Designing a minibinder against a response regulator

The surface this binder covers is a stretch of helices, loops and one strand, where charged and hydrophobic side chains lie close together. It belongs to a response regulator transcription factor from the Bacteroidota/Chlorobiota group.

Target sequence: MKILLAEDDALTTQSLTYFLKAKNYEILHAKDGEAALRFLKTDVFDLIITDLNMPKIGGMELIHIIRNDLGLETPVIVLTASGIEQTELDAFAMGASEFISKPFSPSVLNTRIQRLVPIS

Starting binder, 68 residues: SAEEVIREIEEFMRELKEKGLIELYRFIKRSFKTLKRHPRVTKNEKVLRAFLERVRRQARRRLKKLQQ

The predicted pose of the binder on its target:
């Protein structure tokens, strides 16, 4: 499974990459939405994990581009500290597949990954 | 109502399966199952209708490719 992780926080990135690699997932990290888009134009991913608050291109705009400009149906998990009810609803309306508020356990994240991208 | 949109989504998924769009059906089924785990979403007609419109657009794109 190849995962694009769009996250600007270095500690979150380090923790998630370590955990997900221990599950034998392949991770490419984008420090912002602009880098994430460059990866999406050149690589194929099974899952996208994105924060909403990132420099340059934020997560909401990234989801919009993925769904409407690139026409990709790749599952998108939103991980964000901005987890108020309206933000959650807006993310799903934009095309997010799952929404997880920070702080969260990595095991909860992996359970949600397995629901979205089942390994048969 | 949100319940009505849920029924429209389920009917649309049935239509995809009947048309032989099995991979799209499976993808949408998984996405919808995940969406339904969020109680605020399953009670929000606007979000559910946005989901339905997006999956309808996906199906139209897939059908156009099959016609080529």
């Amino acid at each position: 499974m190849k995962i694009l992780l769009a996250e600007d926080d270095a500690l979150t990135t380090q923790s998630l990459t370590y955990f997900l690699k221990a599950k034998n997932y392949e991770i490419l990290h984008a420090k912002d939405g602009e880098a994430a888009l460059r990866f999406l134009k050149t690589d194929v991913f099974d899952l996208i994990i994105t924060d909403l608050n990132m420099p340059k291109i934020g997560g909401m705009e990234l989801i919009h581009i993925i769904r409407n400009d690139l026409g990709l149906e790749t599952p998108v998990i939103v991980l964000t500290a901005s987890g108020i009810e309206q933000t959650e609803l807006d993310a799903f309306a934009m095309g997010a597949s799952e929404f997880i508020s920070k702080p969260f356990s990595p095991s909860v994240l992996n359970t949600r990954i397995q629901r979205l991208v089942p390994i048969s | 109502s949100a319940e009505e949109v849920i029924r429209e989504i389920e009917e649309f998924m049935r239509e995809l399966k009947e048309k032989g769009l099995i991979e799209l059906y499976r993808f949408i089924k998984r996405s919808f199952k995940t969406l339904k785990r969020h109680p605020r979403v399953t009670k929000n007609e606007k979000v559910l209708r946005a989901f339905l419109e997006r999956v309808r657009r996906q199906a139209r794109r897939r059908l156009k490719k099959l016609q080529q």

None of these binders was made or assayed, and all structures and binding effects are predictions. Each round substitutes binder residues in the current lead, the best design so far. The first lead is the starting binder, which has no reliable placement on the target.

Round 1. Carrying R54→N in helix 4, the binder is predicted to bind more loosely. Neither version can be placed reliably, so contacts cannot explain the drop. The starting binder remains the lead.

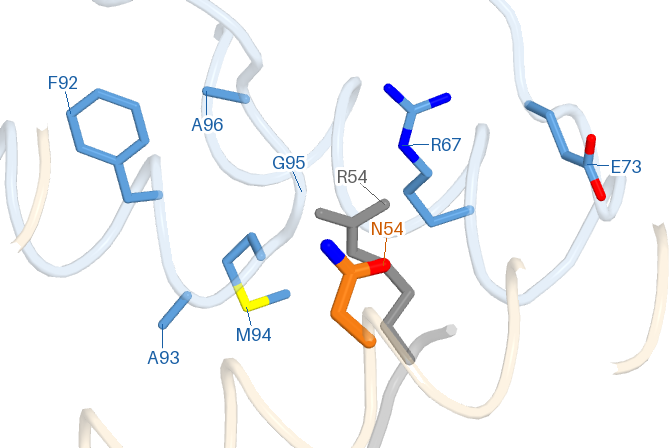
R54→N near target R67, E73 and G95, with the old side chain gray, the new one orange and target residues blue. Throughout, dashed lines are the polar contacts of just the one model drawn; the text follows the consensus of the predictions, so the two can differ.

Round 2. Relative to the current lead, S31→D in helix 2 makes the predicted interaction much stronger. The binder now takes a defined position, with D31 lying against target S97 and hydrogen-bonding to it. A carboxylate is a good hydrogen-bond acceptor and may supply an anchor that serine could not. D31 is carried forward.

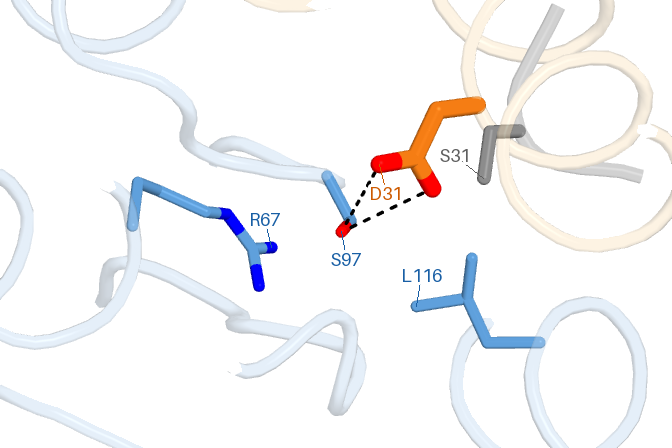
S31→D with target R67, S97 and L116.

Round 3. With F27→Y/R30→E, both in helix 2, predicted binding comes out much weaker. In the lead, F27 rests against target E73, while R30 hydrogen-bonds to that residue's backbone and lies along target P75 and L116. The variant has no dependable placement. Glutamate cannot donate R30's hydrogen bond, but either substitution could be responsible, and both are dropped.

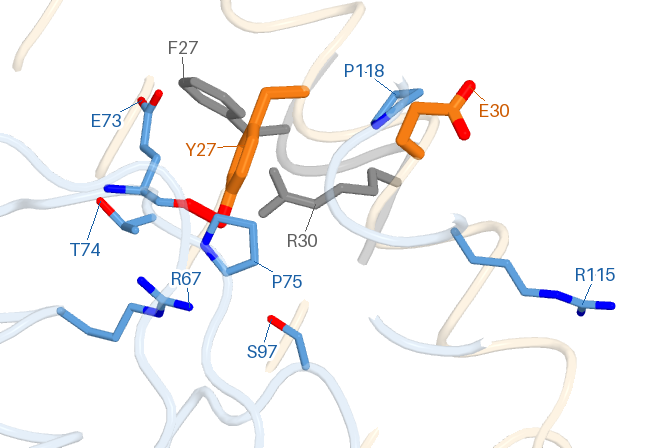
F27→Y/R30→E near target R67, E73 and P75.

Round 4. The binder with R40→F in helix 3 is expected to hold the target more loosely. Phenylalanine touches target E85, E88 and L89 but gives up arginine's salt bridge to E88. Charge seems to matter more than added packing at this acidic patch, so R40 stays.

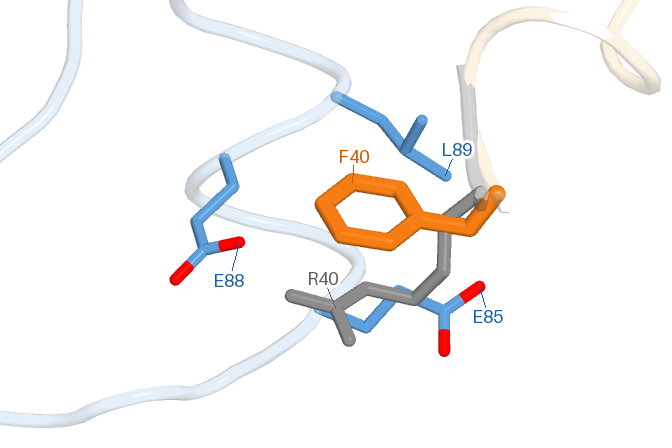
R40→F with target E85, E88 and L89.

Round 5. Compared with the current lead, H38→R in a binder loop strengthens the predicted interaction. Histidine's hydrogen bonds to target E88 and E98 become salt bridges, contact with target F92 persists, and arginine reaches the target's F99 backbone. Binder T34 also gains contacts with target F92 and S97. These gains apparently outweigh the nearby positive charge of target R112 and a lost backbone hydrogen bond from binder R54. R38 joins the lead.

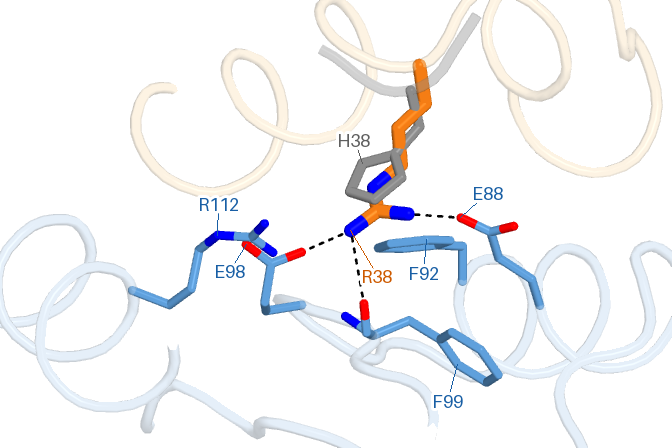
H38→R with target E88, F92, E98, F99 and R112.

Round 6. With N44→W/V47→E, computed binding is far weaker. Loop residue N44 only grazes target L89, whereas V47 in helix 4 sits against target L89, F92 and A93. The variant cannot be placed reliably. A charge on that hydrophobic patch is a likely cause, though the bulky tryptophan may contribute. Neither is kept.

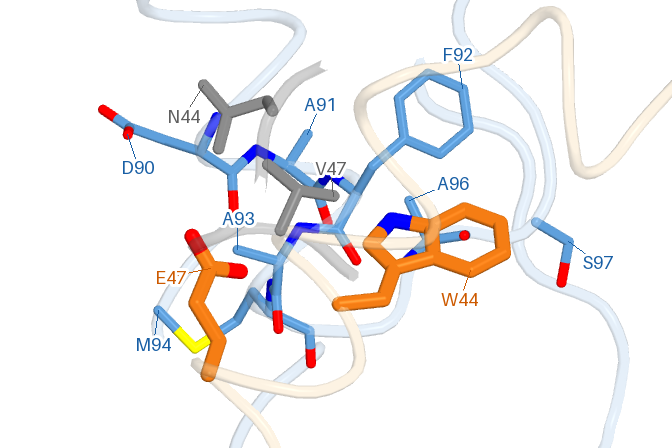
N44→W/V47→E laid onto the earlier design's pose, near target F92 and A93.

Round 7. Given Q58→R in helix 4, the binder is predicted to bind much more loosely. Glutamine hydrogen-bonds to the target's E73 and R67 backbone and touches its G71. Arginine keeps only the E73 contact, now a salt bridge, and brings positive charge near R67. Binder R54 also shifts away from R67. In this setting the salt bridge seems not to repay the disruption, and Q58 stays.

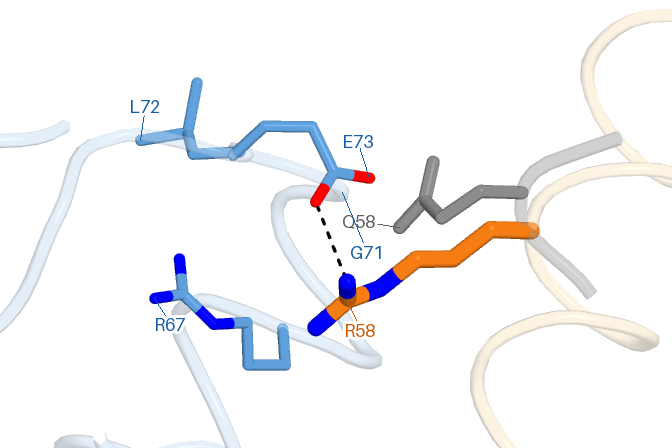
Q58→R with target R67, G71 and E73.

Round 8. Relative to the current lead, R54→N makes the modelled interaction much weaker. Arginine lies against target R67 and G95 and, despite R67's like charge, forms a salt bridge with target E73. Asparagine manages only a hydrogen bond to the target's A93 backbone. Binder R62 picks up a bridge to E73, but binder T34 and Q58 each lose a hydrogen bond. Arginine's reach and charge appear useful, and it stays.

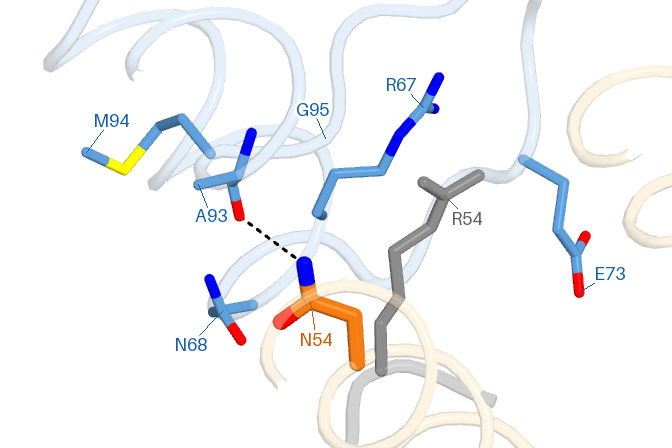
R54→N with target R67, E73, A93 and G95.

Round 9. With R54→G, predicted binding comes out far weaker. The variant has no settled placement. Glycine removes the side chain that spans target R67, E73 and G95, and it may also loosen helix 4. The lead is unchanged.

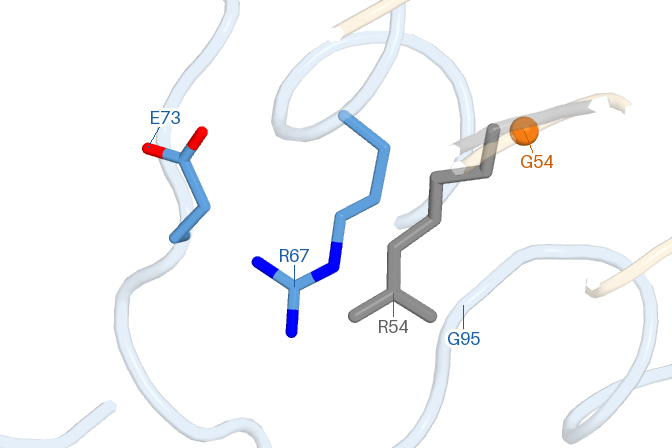
R54→G with target R67, E73 and G95.

Round 10. The binder bearing R30→L is expected to bind much more loosely. Leucine touches target P118 but loses arginine's contacts with target P75, L116 and the E73 backbone. Binder T34 and Q58 lose contacts too. This position seems to need a long hydrogen-bond donor, so R30 stays.

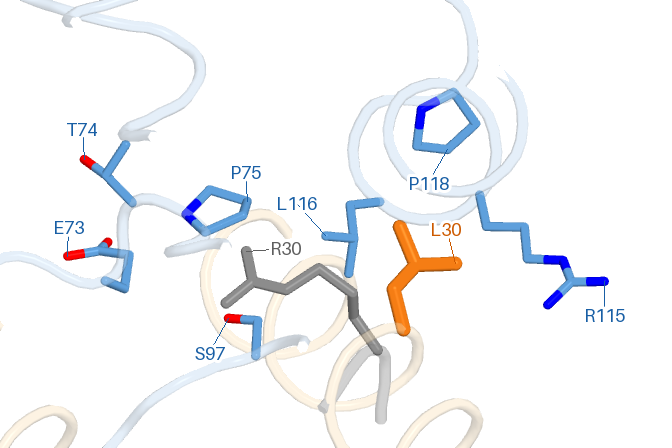
R30→L with target E73, P75, L116 and P118.

Round 11. Against the current lead, I22→E/L35→M in helix 2 makes the predicted interaction stronger. Position 22 has no lasting target contact before or after, and methionine lies against target F92 as leucine did. Binder R54 regains a hydrogen bond to the target's G95 backbone. Flexible methionine may fit the ring better, but the contacts do not show which substitution helps. Both are carried forward.

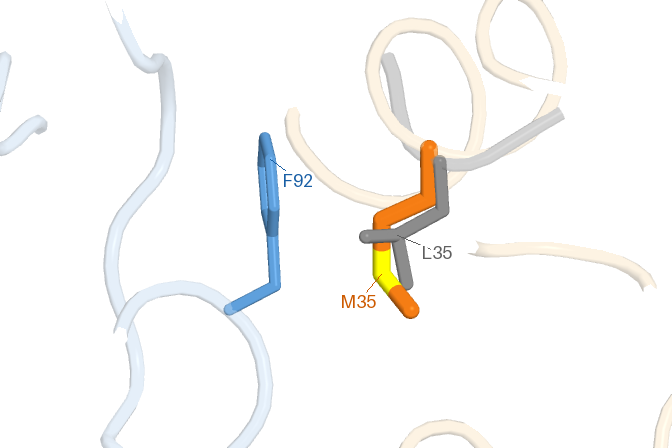
L35→M with target F92.

Round 12. With R54→H, computed binding is much weaker. The variant's position becomes uncertain. Histidine is shorter and mostly neutral, so it probably cannot reproduce arginine's links to target E73 and the G95 backbone. R54 is retained.

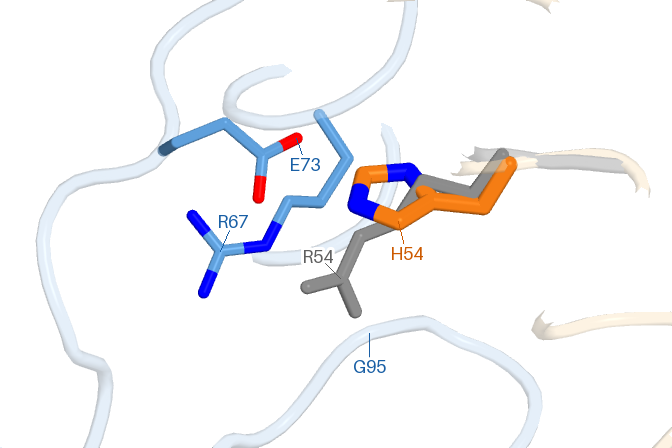
R54→H laid onto the earlier design's pose, with target R67, E73 and G95.

Round 13. Carrying F27→I/A50→M, the binder is predicted to bind more loosely. Position 27 still touches target E73, and position 50 in helix 4 still touches target A93. Binder R37 and R38 gain some packing, while binder Q58 loses its packing against target G71. These small shifts offer no clear explanation, and the pair is dropped.

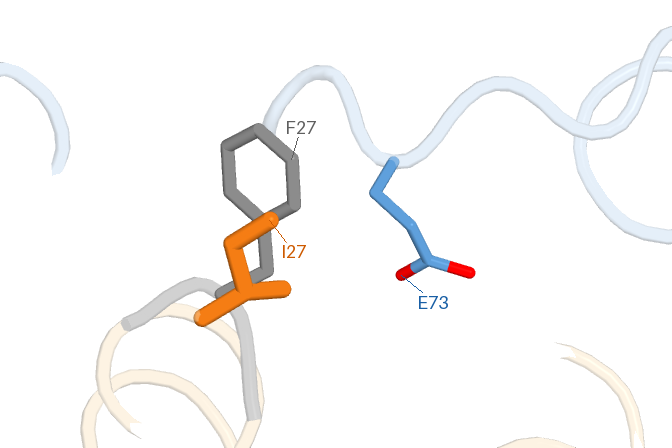
F27→I with target E73.

Round 14. Relative to the current lead, F27→I/R40→E makes the predicted interaction far weaker. No reliable placement remains. R40 bridges to target E85 and E88 in the lead, so glutamate would replace attraction with repulsion. That fits round 4, although F27→I may share the blame. Neither is kept.

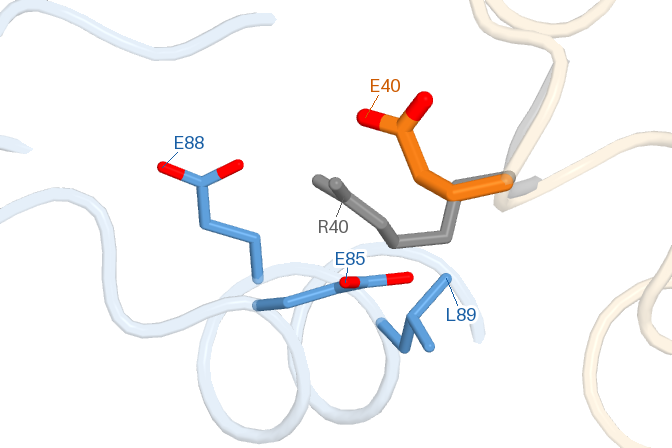
R40→E with target E85, E88 and L89.

Round 15. With Q58→R, now in the lead containing E22 and M35, predicted binding comes out weaker. Arginine forms a salt bridge with target E73 but forfeits glutamine's hydrogen bonds to the target's R67 and G71 backbones. Binder R54 loses its own bridge to E73, suggesting that the two arginines compete. Q58 stays.

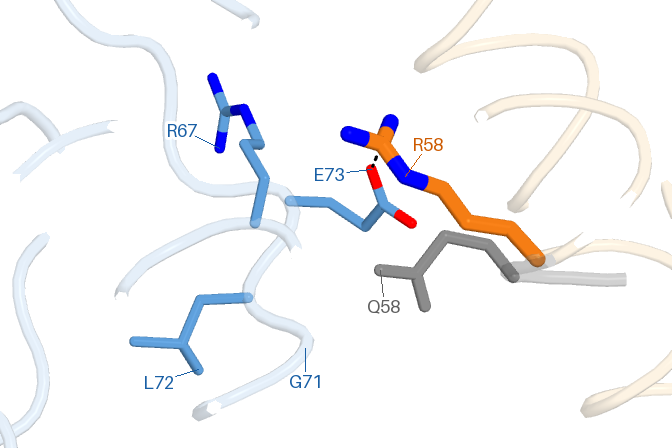
Q58→R with target R67, G71 and E73.

Round 16. Given R54→N, this lead is expected to bind much more loosely. The variant cannot be positioned with confidence. As in round 8, asparagine probably lacks the length and charge to engage target E73, and R54 remains.

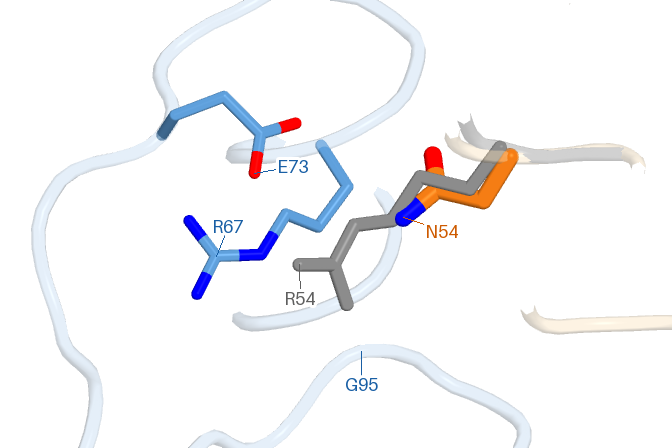
R54→N laid onto the earlier design's pose, with target R67, E73 and G95.

Round 17. Compared with the current lead, F27→T weakens the predicted interaction. Threonine touches target E73 just as phenylalanine does, so the contacts leave the loss unexplained. F27 stays.

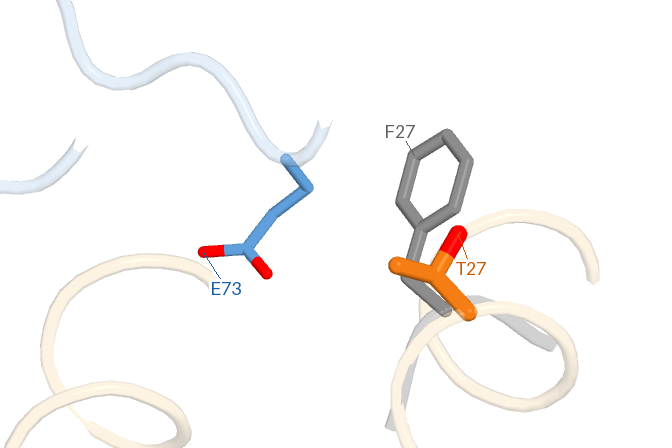
F27→T with target E73.

Round 18. With F27→G/Q58→R, predicted binding comes out stronger. Glycine hardly reaches target E73, while R58 forms a salt bridge with it and now lies along target R67. Binder E23 gains contact with E73, and binder R30 and T34 with target S97, although binder V47 leaves target F92 and A93. Q58→R alone lost twice, so removing the ring may let the interface settle around the arginine. F27→G is never tried alone, however, so neither substitution can take the credit. Both are kept.

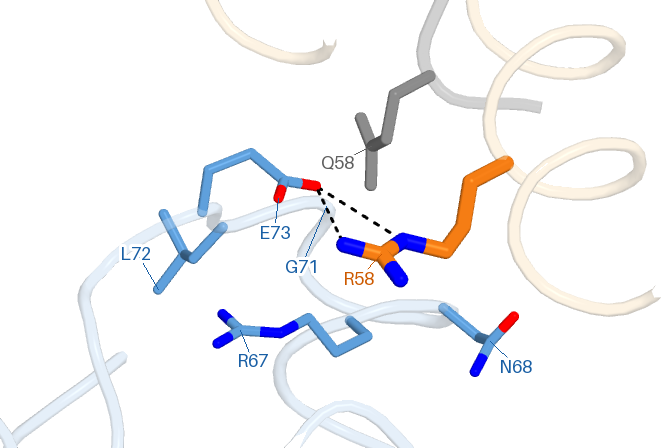
Q58→R with target R67, N68, G71 and E73.

The round 18 design is the best overall, with a confidently modelled interface and far stronger predicted binding than the start. It carries I22→E/F27→G/S31→D/L35→M/H38→R/Q58→R.

Final binder: SAEEVIREIEEFMRELKEKGLEELYRGIKRDFKTMKRRPRVTKNEKVLRAFLERVRRRARRRLKKLQQ

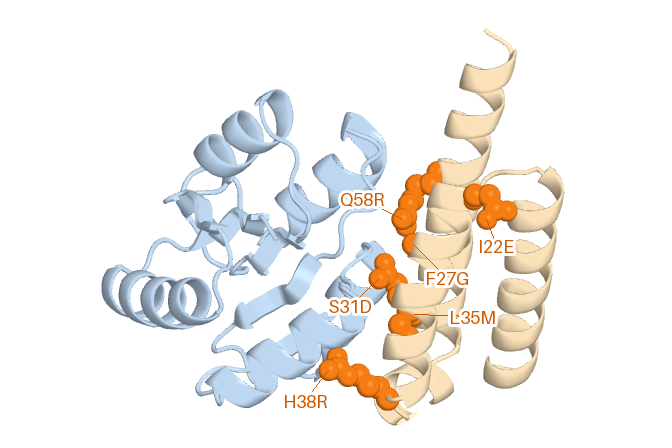
The final complex, with the target pale blue, the binder pale orange and side chains that differ from the start shown as orange spheres.

The predictions favor a binder that meets this target's acidic residues with arginine: R38 for target E88 and E98, and R40 for target E85 and E88. They favor aspartate at binder position 31, which hydrogen-bonds to target S97 and in the final model pairs with target R67. Binder R30 supplies a long donor for the target's E73 backbone and S97. Arginine also beats every replacement tried at binder position 54, though it finally contacts target H64 and M94, leaving the E73 salt bridges to binder R58 and R62. The target's hydrophobic patch of L89, F92 and A93 is covered by uncharged, mostly nonpolar side chains: binder T34, M35, V41, V47 and F51.

The predictions argue against shortening or neutralizing the binder's arginines at 30, 40 and 54 and, less certainly, against acids at 30, 40 or 47. They favor arginine at 58 only together with glycine at 27, and glutamine at 58 while F27 is in place.